Interviewer: The target is the B5 domain of the phenylalanine--tRNA ligase beta subunit from Methanococcus aeolicus.

Its sequence: LTPDSAEITIDEINTRLGLNLNAGEIIACLKKARYDAQYSYEDENIKITIPAYRTDILNNMDIIKDVAINYGYENFNG

The starting minibinder: NPLAPMLLRMVAFLKHLARVFLSEKMAKIYISKVEAAERVVEENANSDSPESQRRLEEANDVMFRLLHEIASH

This is the structural model for those sequences.
Amino acid sequence: LTPDSAEITIDEINTRLGLNLNAGEIIACLKKARYDAQYSYEDENIKITIPAYRTDILNNMDIIKDVAINYGYENFNG
Amino acid sequence: NPLAPMLLRMVAFLKHLARVFLSEKMAKIYISKVEAAERVVEENANSDSPESQRRLEEANDVMFRLLHEIASH
Repeated sequence: LTPDSAEITIDEINTRLGLNLNAGEIIACLKKARYDAQYSYEDENIKITIPAYRTDILNNMDIIKDVAINYGYENFNG
Repeated sequence: NPLAPMLLRMVAFLKHLARVFLSEKMAKIYISKVEAAERVVEENANSDSPESQRRLEEANDVMFRLLHEIASH
């Protein structure tokens, strides 16, 4: 079974991608990739809902790769 | 809307992603592909001709294809 939710910190995303995104920028990328996402002040991380049709999402790195793709389209698209 | 400077910034991002997401062997392969596209950008960056614009757009398409391949590998 694949997970239906995930939690990732801002630092984990930024370290992997070599970026300096804030929570709002990360959440915008995730929503464009059709995840739901919100920042949790209590846990100091981003809570992510994985779309049910995404059976290829097995771990946090898979989600971080989607952030990378959507960051690319938002910041390098001519 | 300068396509060439944007694509050169994308080169650094793609090389980083290749190193992080891929094995050492695959990273070298994809970095070589990114660098080939980078050379096309550099060769066409200072020309306004329709041919240079077409080649910059082709390099743009290659860069985004590489982004998807690196992120999906």

All structures and outcomes here are computed predictions, not experimental measurements.

What happens when the binder has valine in place of both Met6 and Met10, and tryptophan in place of Val20?

Designer: The modelled interface deteriorates sharply. In the parent sequence, both methionines lie against target Phe76 and Val20 meets target Arg16, all from the binder's first helix. The mutant cannot be placed reliably. Short, branched valines may fail to reach Phe76, but no single substitution can be blamed.

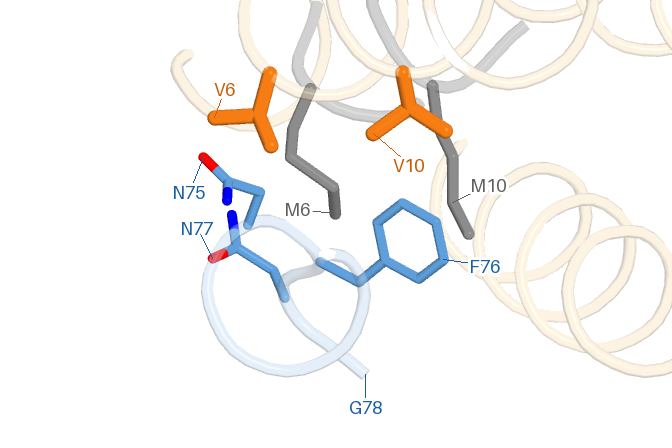
Valine in place of binder Met6 and Met10 near target Phe76, with old side chains gray, new ones orange and target residues blue. Here and below, any dashes link polar atoms that lie close in one sampled model; the description keeps to bonds found in a majority of the models.

Interviewer: What about leucine in place of His16, tyrosine in place of Val20 and tryptophan in place of Ala71?

Designer: That is a large predicted loss, with no dependable binding arrangement. Binder His16 normally hydrogen-bonds to the backbone of target Arg16 and Gly18, which leucine's side chain cannot do. The bulky rings might also crowd target Arg16 and Ile69, the original partners of Val20 and Ala71.

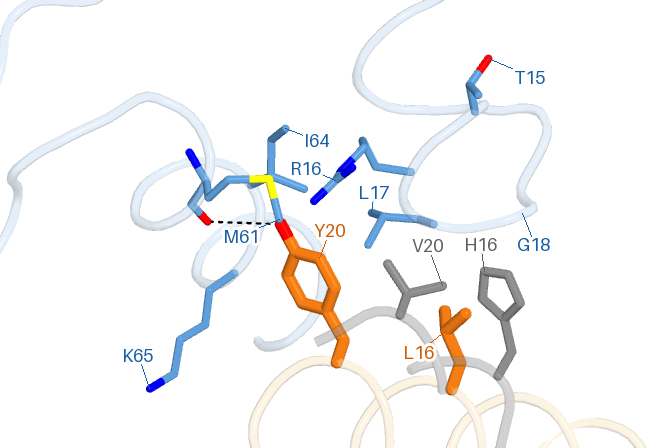
Leucine in place of binder His16 and tyrosine in place of Val20, near target Arg16, Leu17 and Gly18.

Interviewer: And glutamine in place of Met6, tyrosine in place of His16 and tryptophan in place of Phe64?

Designer: This mutant is far inferior by the score. Gln6 trades target Phe76 for a hydrogen bond to the Gly78 backbone, and Tyr16 bonds to the backbone of target Thr15 instead of Arg16. On the third helix, Trp64 bonds to target Asn77 but leaves Phe76. Binder Leu17 and Phe21 also lose target Ala68, so the new bonds apparently cannot repay the lost nonpolar contact.

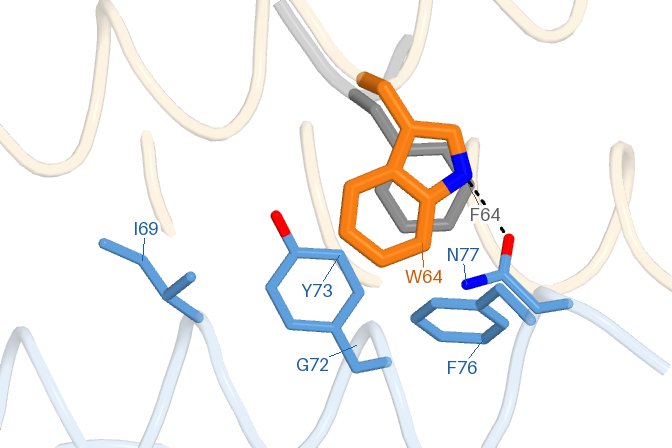
Tryptophan in place of binder Phe64, near target Tyr73, Phe76 and Asn77.

Interviewer: How does valine in place of His16 fare alone?

Designer: It is much less likely to bind, by the model, and finds no convincing position. Histidine lies against target Leu17 and Gly18 while bonding to the backbone there. Valine is shorter, offers no side-chain hydrogen bond and suits helices less well, any of which could matter.

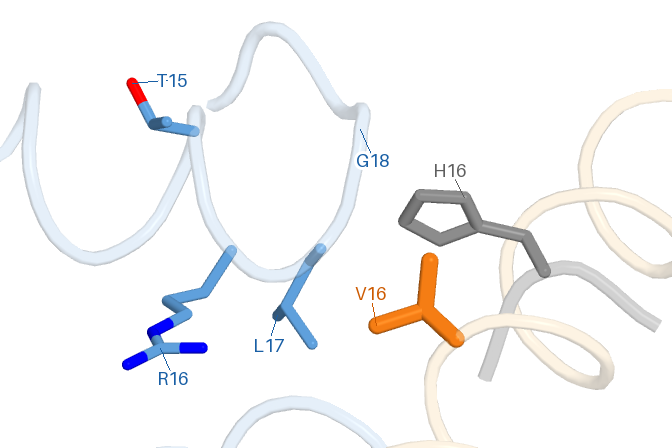
Valine in place of binder His16, near target Arg16, Leu17 and Gly18.

Interviewer: What does tryptophan in place of Met10 do?

Designer: It brings a slight predicted loss. Trp10 still meets target Phe76, and binder Asn60 gains a hydrogen bond to that residue's backbone. However, binder Leu17, Val20 and Phe21 lose target Ala68, Arg16 and Leu17, respectively. Perhaps the large ring nudges the rest of the helix away.

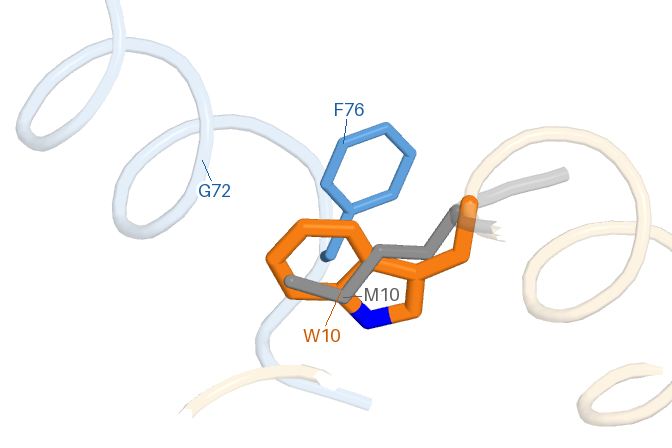
Tryptophan in place of binder Met10, near target Gly72 and Phe76.

Interviewer: And arginine in place of His68?

Designer: The score is essentially level, so the parent sequence stays. Arginine keeps the hydrogen bond to target Tyr73 but loses histidine's close fit against it. New contacts from binder Met6 to target Gly78 and binder Leu67 to target Gly72 may compensate.

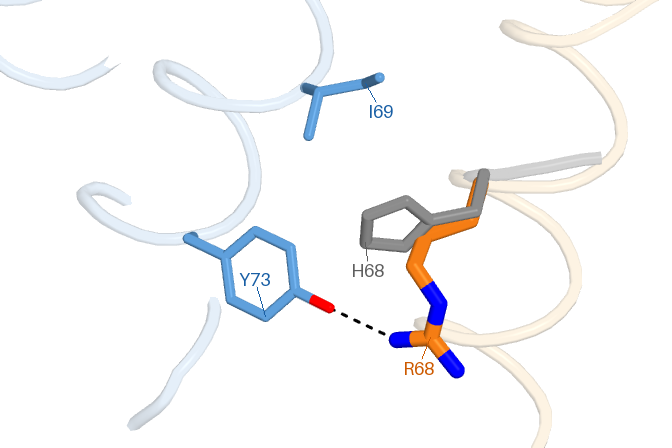
Arginine in place of binder His68, near target Ile69 and Tyr73.

Interviewer: What about histidine in place of Asn1?

Designer: No real change is predicted, and it is not kept. Neither residue at this tip of the binder steadily touches the target. Elsewhere, binder Met6 gains target Asn77 and Gly78, while binder Val20 loses target Arg16.

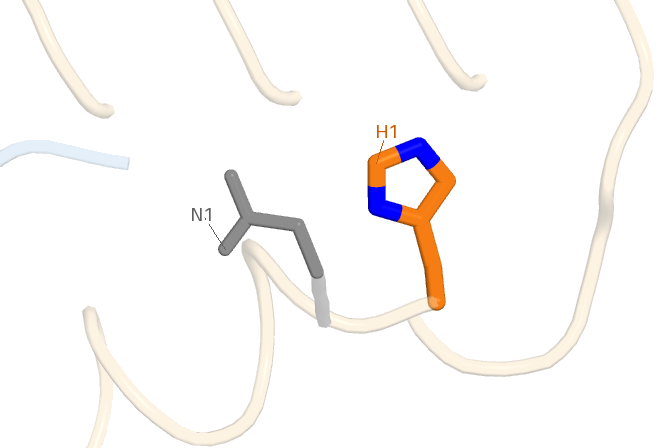
Histidine in place of binder Asn1, with the old binder laid onto the new pose.

Interviewer: Suppose we have isoleucine in place of Phe64, methionine in place of His68 and tryptophan in place of Ala71?

Designer: The modelled interface deteriorates severely, leaving the binder's placement uncertain. The third helix gives up both the ring that spans target Gly72, Tyr73, Phe76 and Asn77 and the histidine that bonds to Tyr73, while adding bulk near target Ile69. These effects cannot be separated.

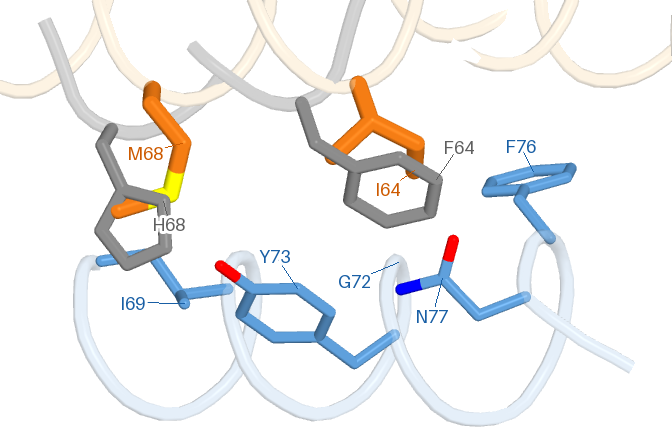
Isoleucine in place of binder Phe64 and methionine in place of His68, near target Tyr73 and Phe76.

Interviewer: How about phenylalanine in place of Met6, tryptophan in place of Met10 and valine in place of Phe13?

Designer: The mutant is inferior by the score. Binder Phe13 reaches target Leu19, Ala68, Tyr71 and Phe76, whereas valine retains only Leu19. Both new rings meet target Asn75 and Phe76, and Trp10 also reaches Tyr71 and Gly72. They may be poor compensation for a central phenylalanine, though that substitution is not isolated.

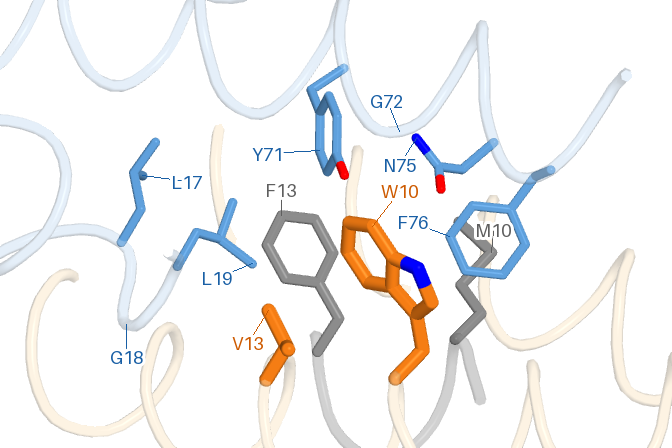
Valine in place of binder Phe13 and tryptophan in place of Met10, near target Leu19, Tyr71 and Phe76.

Interviewer: And alanine in place of Phe21?

Designer: Binding becomes less likely, by the model. The ring nestles among target Leu17, Met61, Lys65 and Ala68, while alanine only grazes Met61 and Lys65. That probably leaves a largely nonpolar patch unfilled, despite new contacts with target Asn77 elsewhere.

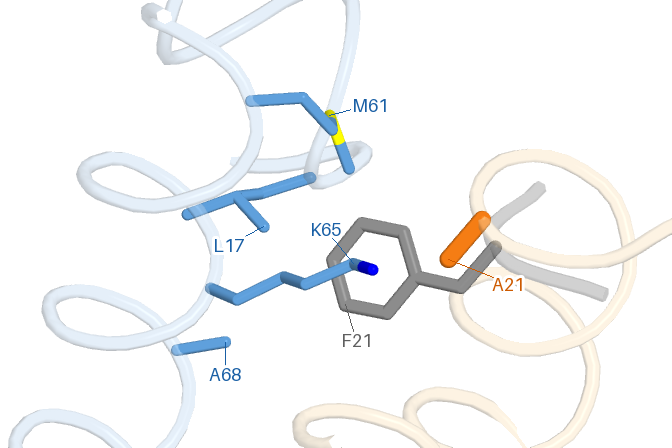
Alanine in place of binder Phe21, near target Leu17, Met61, Lys65 and Ala68.

Interviewer: What about leucine in place of Met10, methionine in place of Phe64 and leucine in place of Ala71?

Designer: The modelled interface improves, and this mutant replaces the starting design as the parent sequence. Leu10 keeps target Phe76. Leu71 extends beyond target Ile69 to Lys65 and Ala68, although binder Leu17 and Phe21 lose Ala68. Met64 holds only target Gly72 and Tyr73, while binder Asn60 gains hydrogen bonds to the backbone of target Phe76 and Gly78. This mutant alone cannot apportion the credit.

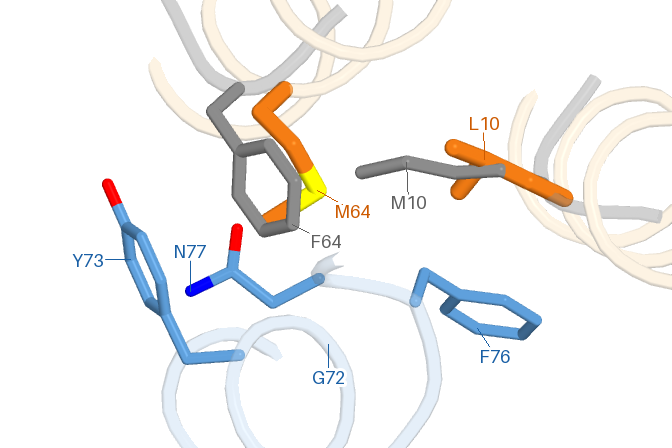
Methionine in place of binder Phe64 and leucine in place of Met10, near target Gly72, Tyr73 and Phe76.

Interviewer: What happens with phenylalanine back in place of Met64?

Designer: It is a predicted loss, so methionine stays. The ring regains target Phe76 and Asn77, but binder Asn60 loses its bonds to the target backbone. With leucine at position 10, flexible methionine may better accommodate those bonds.

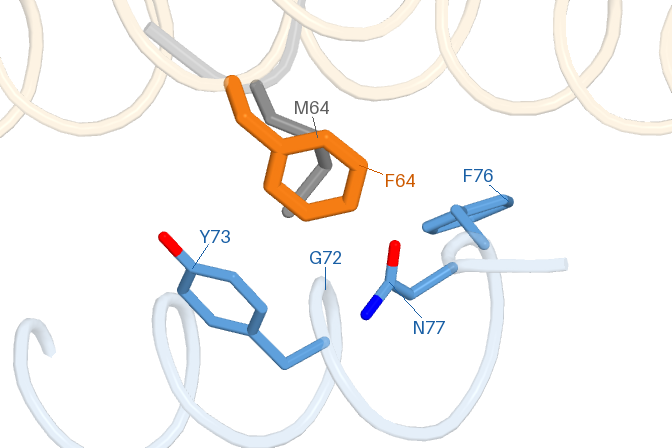
Phenylalanine in place of binder Met64, near target Gly72, Tyr73, Phe76 and Asn77.

Interviewer: And phenylalanine in place of Leu8?

Designer: The score hardly moves, and leucine is retained. Although on the first helix, this position makes no lasting contact with the target in either form.

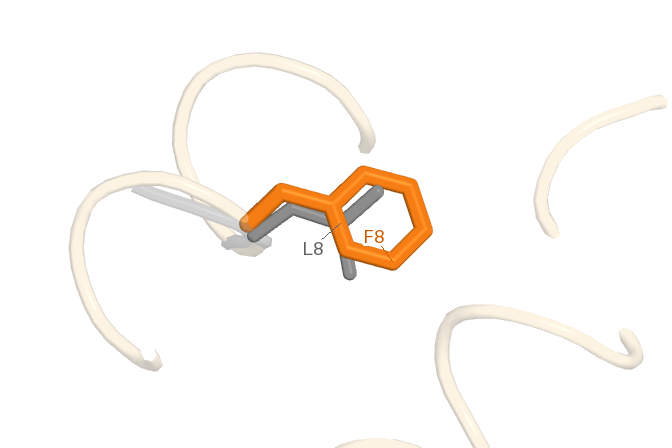
Phenylalanine in place of binder Leu8, with no target residue close enough to draw.

Interviewer: How does phenylalanine in place of Leu10 fare?

Designer: It is superior by the score and becomes the parent sequence. Both side chains touch target Phe76, but phenylalanine may fit ring against ring without tryptophan's bulk. Binder Met64 now reaches target Phe76 and Asn77 too, although binder Val20 loses target Arg16.

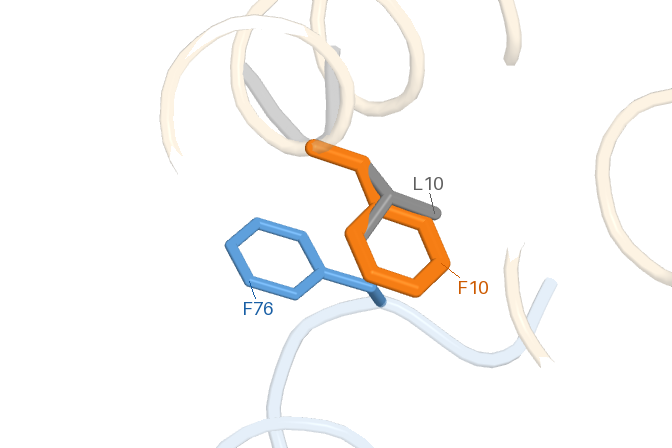
Phenylalanine in place of binder Leu10, beside target Phe76.

Interviewer: On this parent sequence, what does phenylalanine in place of Met64 do?

Designer: It gives a slight predicted gain and is carried forward. The ring adds target Gly72 to methionine's contacts with Tyr73, Phe76 and Asn77, and binder Val20 and Phe21 pick up target Arg16. Alongside Phe10, the hydrogen bonds from binder Asn60 survive, which may explain why the same substitution fares differently alongside Leu10.

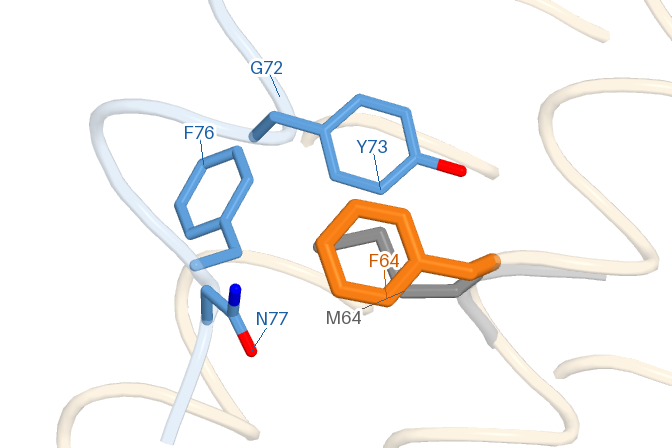
Phenylalanine in place of binder Met64, beside target Gly72, Tyr73, Phe76 and Asn77.

Interviewer: What about tryptophan in place of Met6, leucine in place of Arg9 and phenylalanine in place of Asn60?

Designer: The model makes this mutant far less likely to bind. Trp6 spreads from target Phe76 to Asn77 and Gly78, and position 9 remains marginal. Phe60 forfeits asparagine's hydrogen bonds and finds no stable partner. That is a plausible cause, though the other substitutions may contribute.

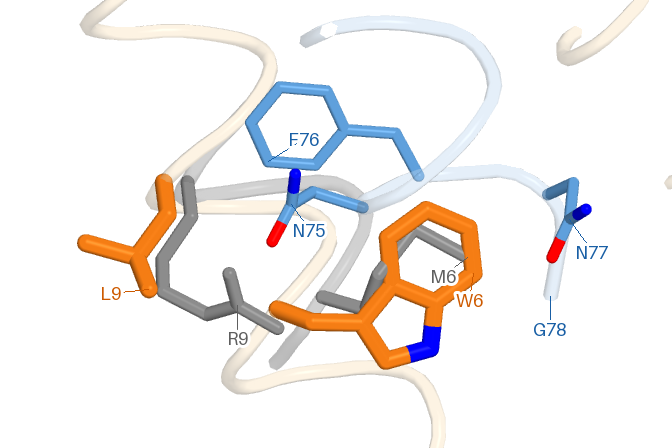
Tryptophan in place of binder Met6 and leucine in place of Arg9, near target Phe76, Asn77 and Gly78.

Interviewer: And lysine in place of Met6, glutamate in place of Met26 and lysine in place of Arg39?

Designer: The result is about even by the score, so none is kept. Lys6 preserves contact with target Phe76, probably through its hydrocarbon stem, and bonds to the Asn77 backbone, while binder Val20 and Phe21 lose target Arg16. Positions 26 and 39, on the second helix, have no consistent target contact before or after.

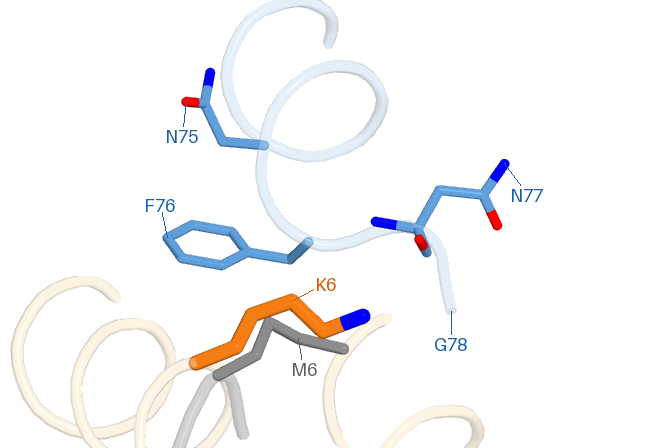
Lysine in place of binder Met6, near target Phe76 and Asn77.

Interviewer: What does alanine in place of Val20 do?

Designer: The prediction is practically unchanged, and valine stays. Side-chain contact with target Arg16 gives way to a hydrogen bond from alanine's backbone, suggesting that valine's extra bulk contributes little.

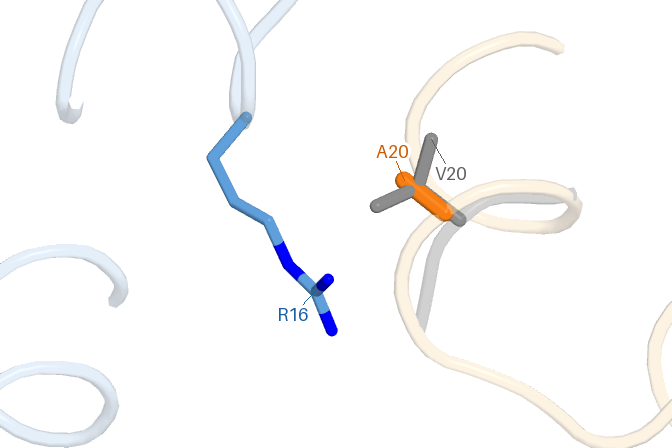
Alanine in place of binder Val20, beside target Arg16.

Interviewer: Which design comes out best overall?

Designer: The one with phenylalanine in place of Met10 and leucine in place of Ala71, with Phe64 restored. It is far superior to the start by the score, and its interface is confidently predicted.

Its sequence: NPLAPMLLRFVAFLKHLARVFLSEKMAKIYISKVEAAERVVEENANSDSPESQRRLEEANDVMFRLLHEILSH

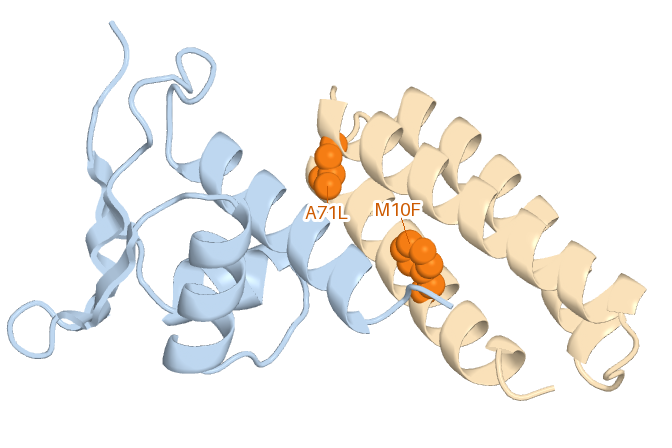
The whole final complex, with the target pale blue, the binder pale orange and side chains that differ from the start as orange spheres.

Interviewer: What does this target want from a binder?

Designer: The predictions favor phenylalanines at binder positions 10, 13 and 64 around target Phe76, and another at 21 against target Leu17, Met61 and Lys65. Position 64 depends on context: methionine is preferred with Leu10, and phenylalanine narrowly with Phe10. Leucine at 71 appears to suit target Lys65 and Ile69, though it is never tested alone.

They also favor polar side chains that hydrogen-bond to the target backbone, with binder His16 at target Arg16 and Gly18, and binder Asn60 at target Phe76 and Gly78. At binder position 68, histidine or arginine can bond to target Tyr73.

They argue against valine at 16, alanine at 21 and, mildly, tryptophan at 10. Shrinking Phe13, replacing Asn60 with a ring, or putting large aromatics at 20 or 71 also looks risky, but that evidence comes only from combined substitutions. The changes tried away from the interface bring no predicted gain.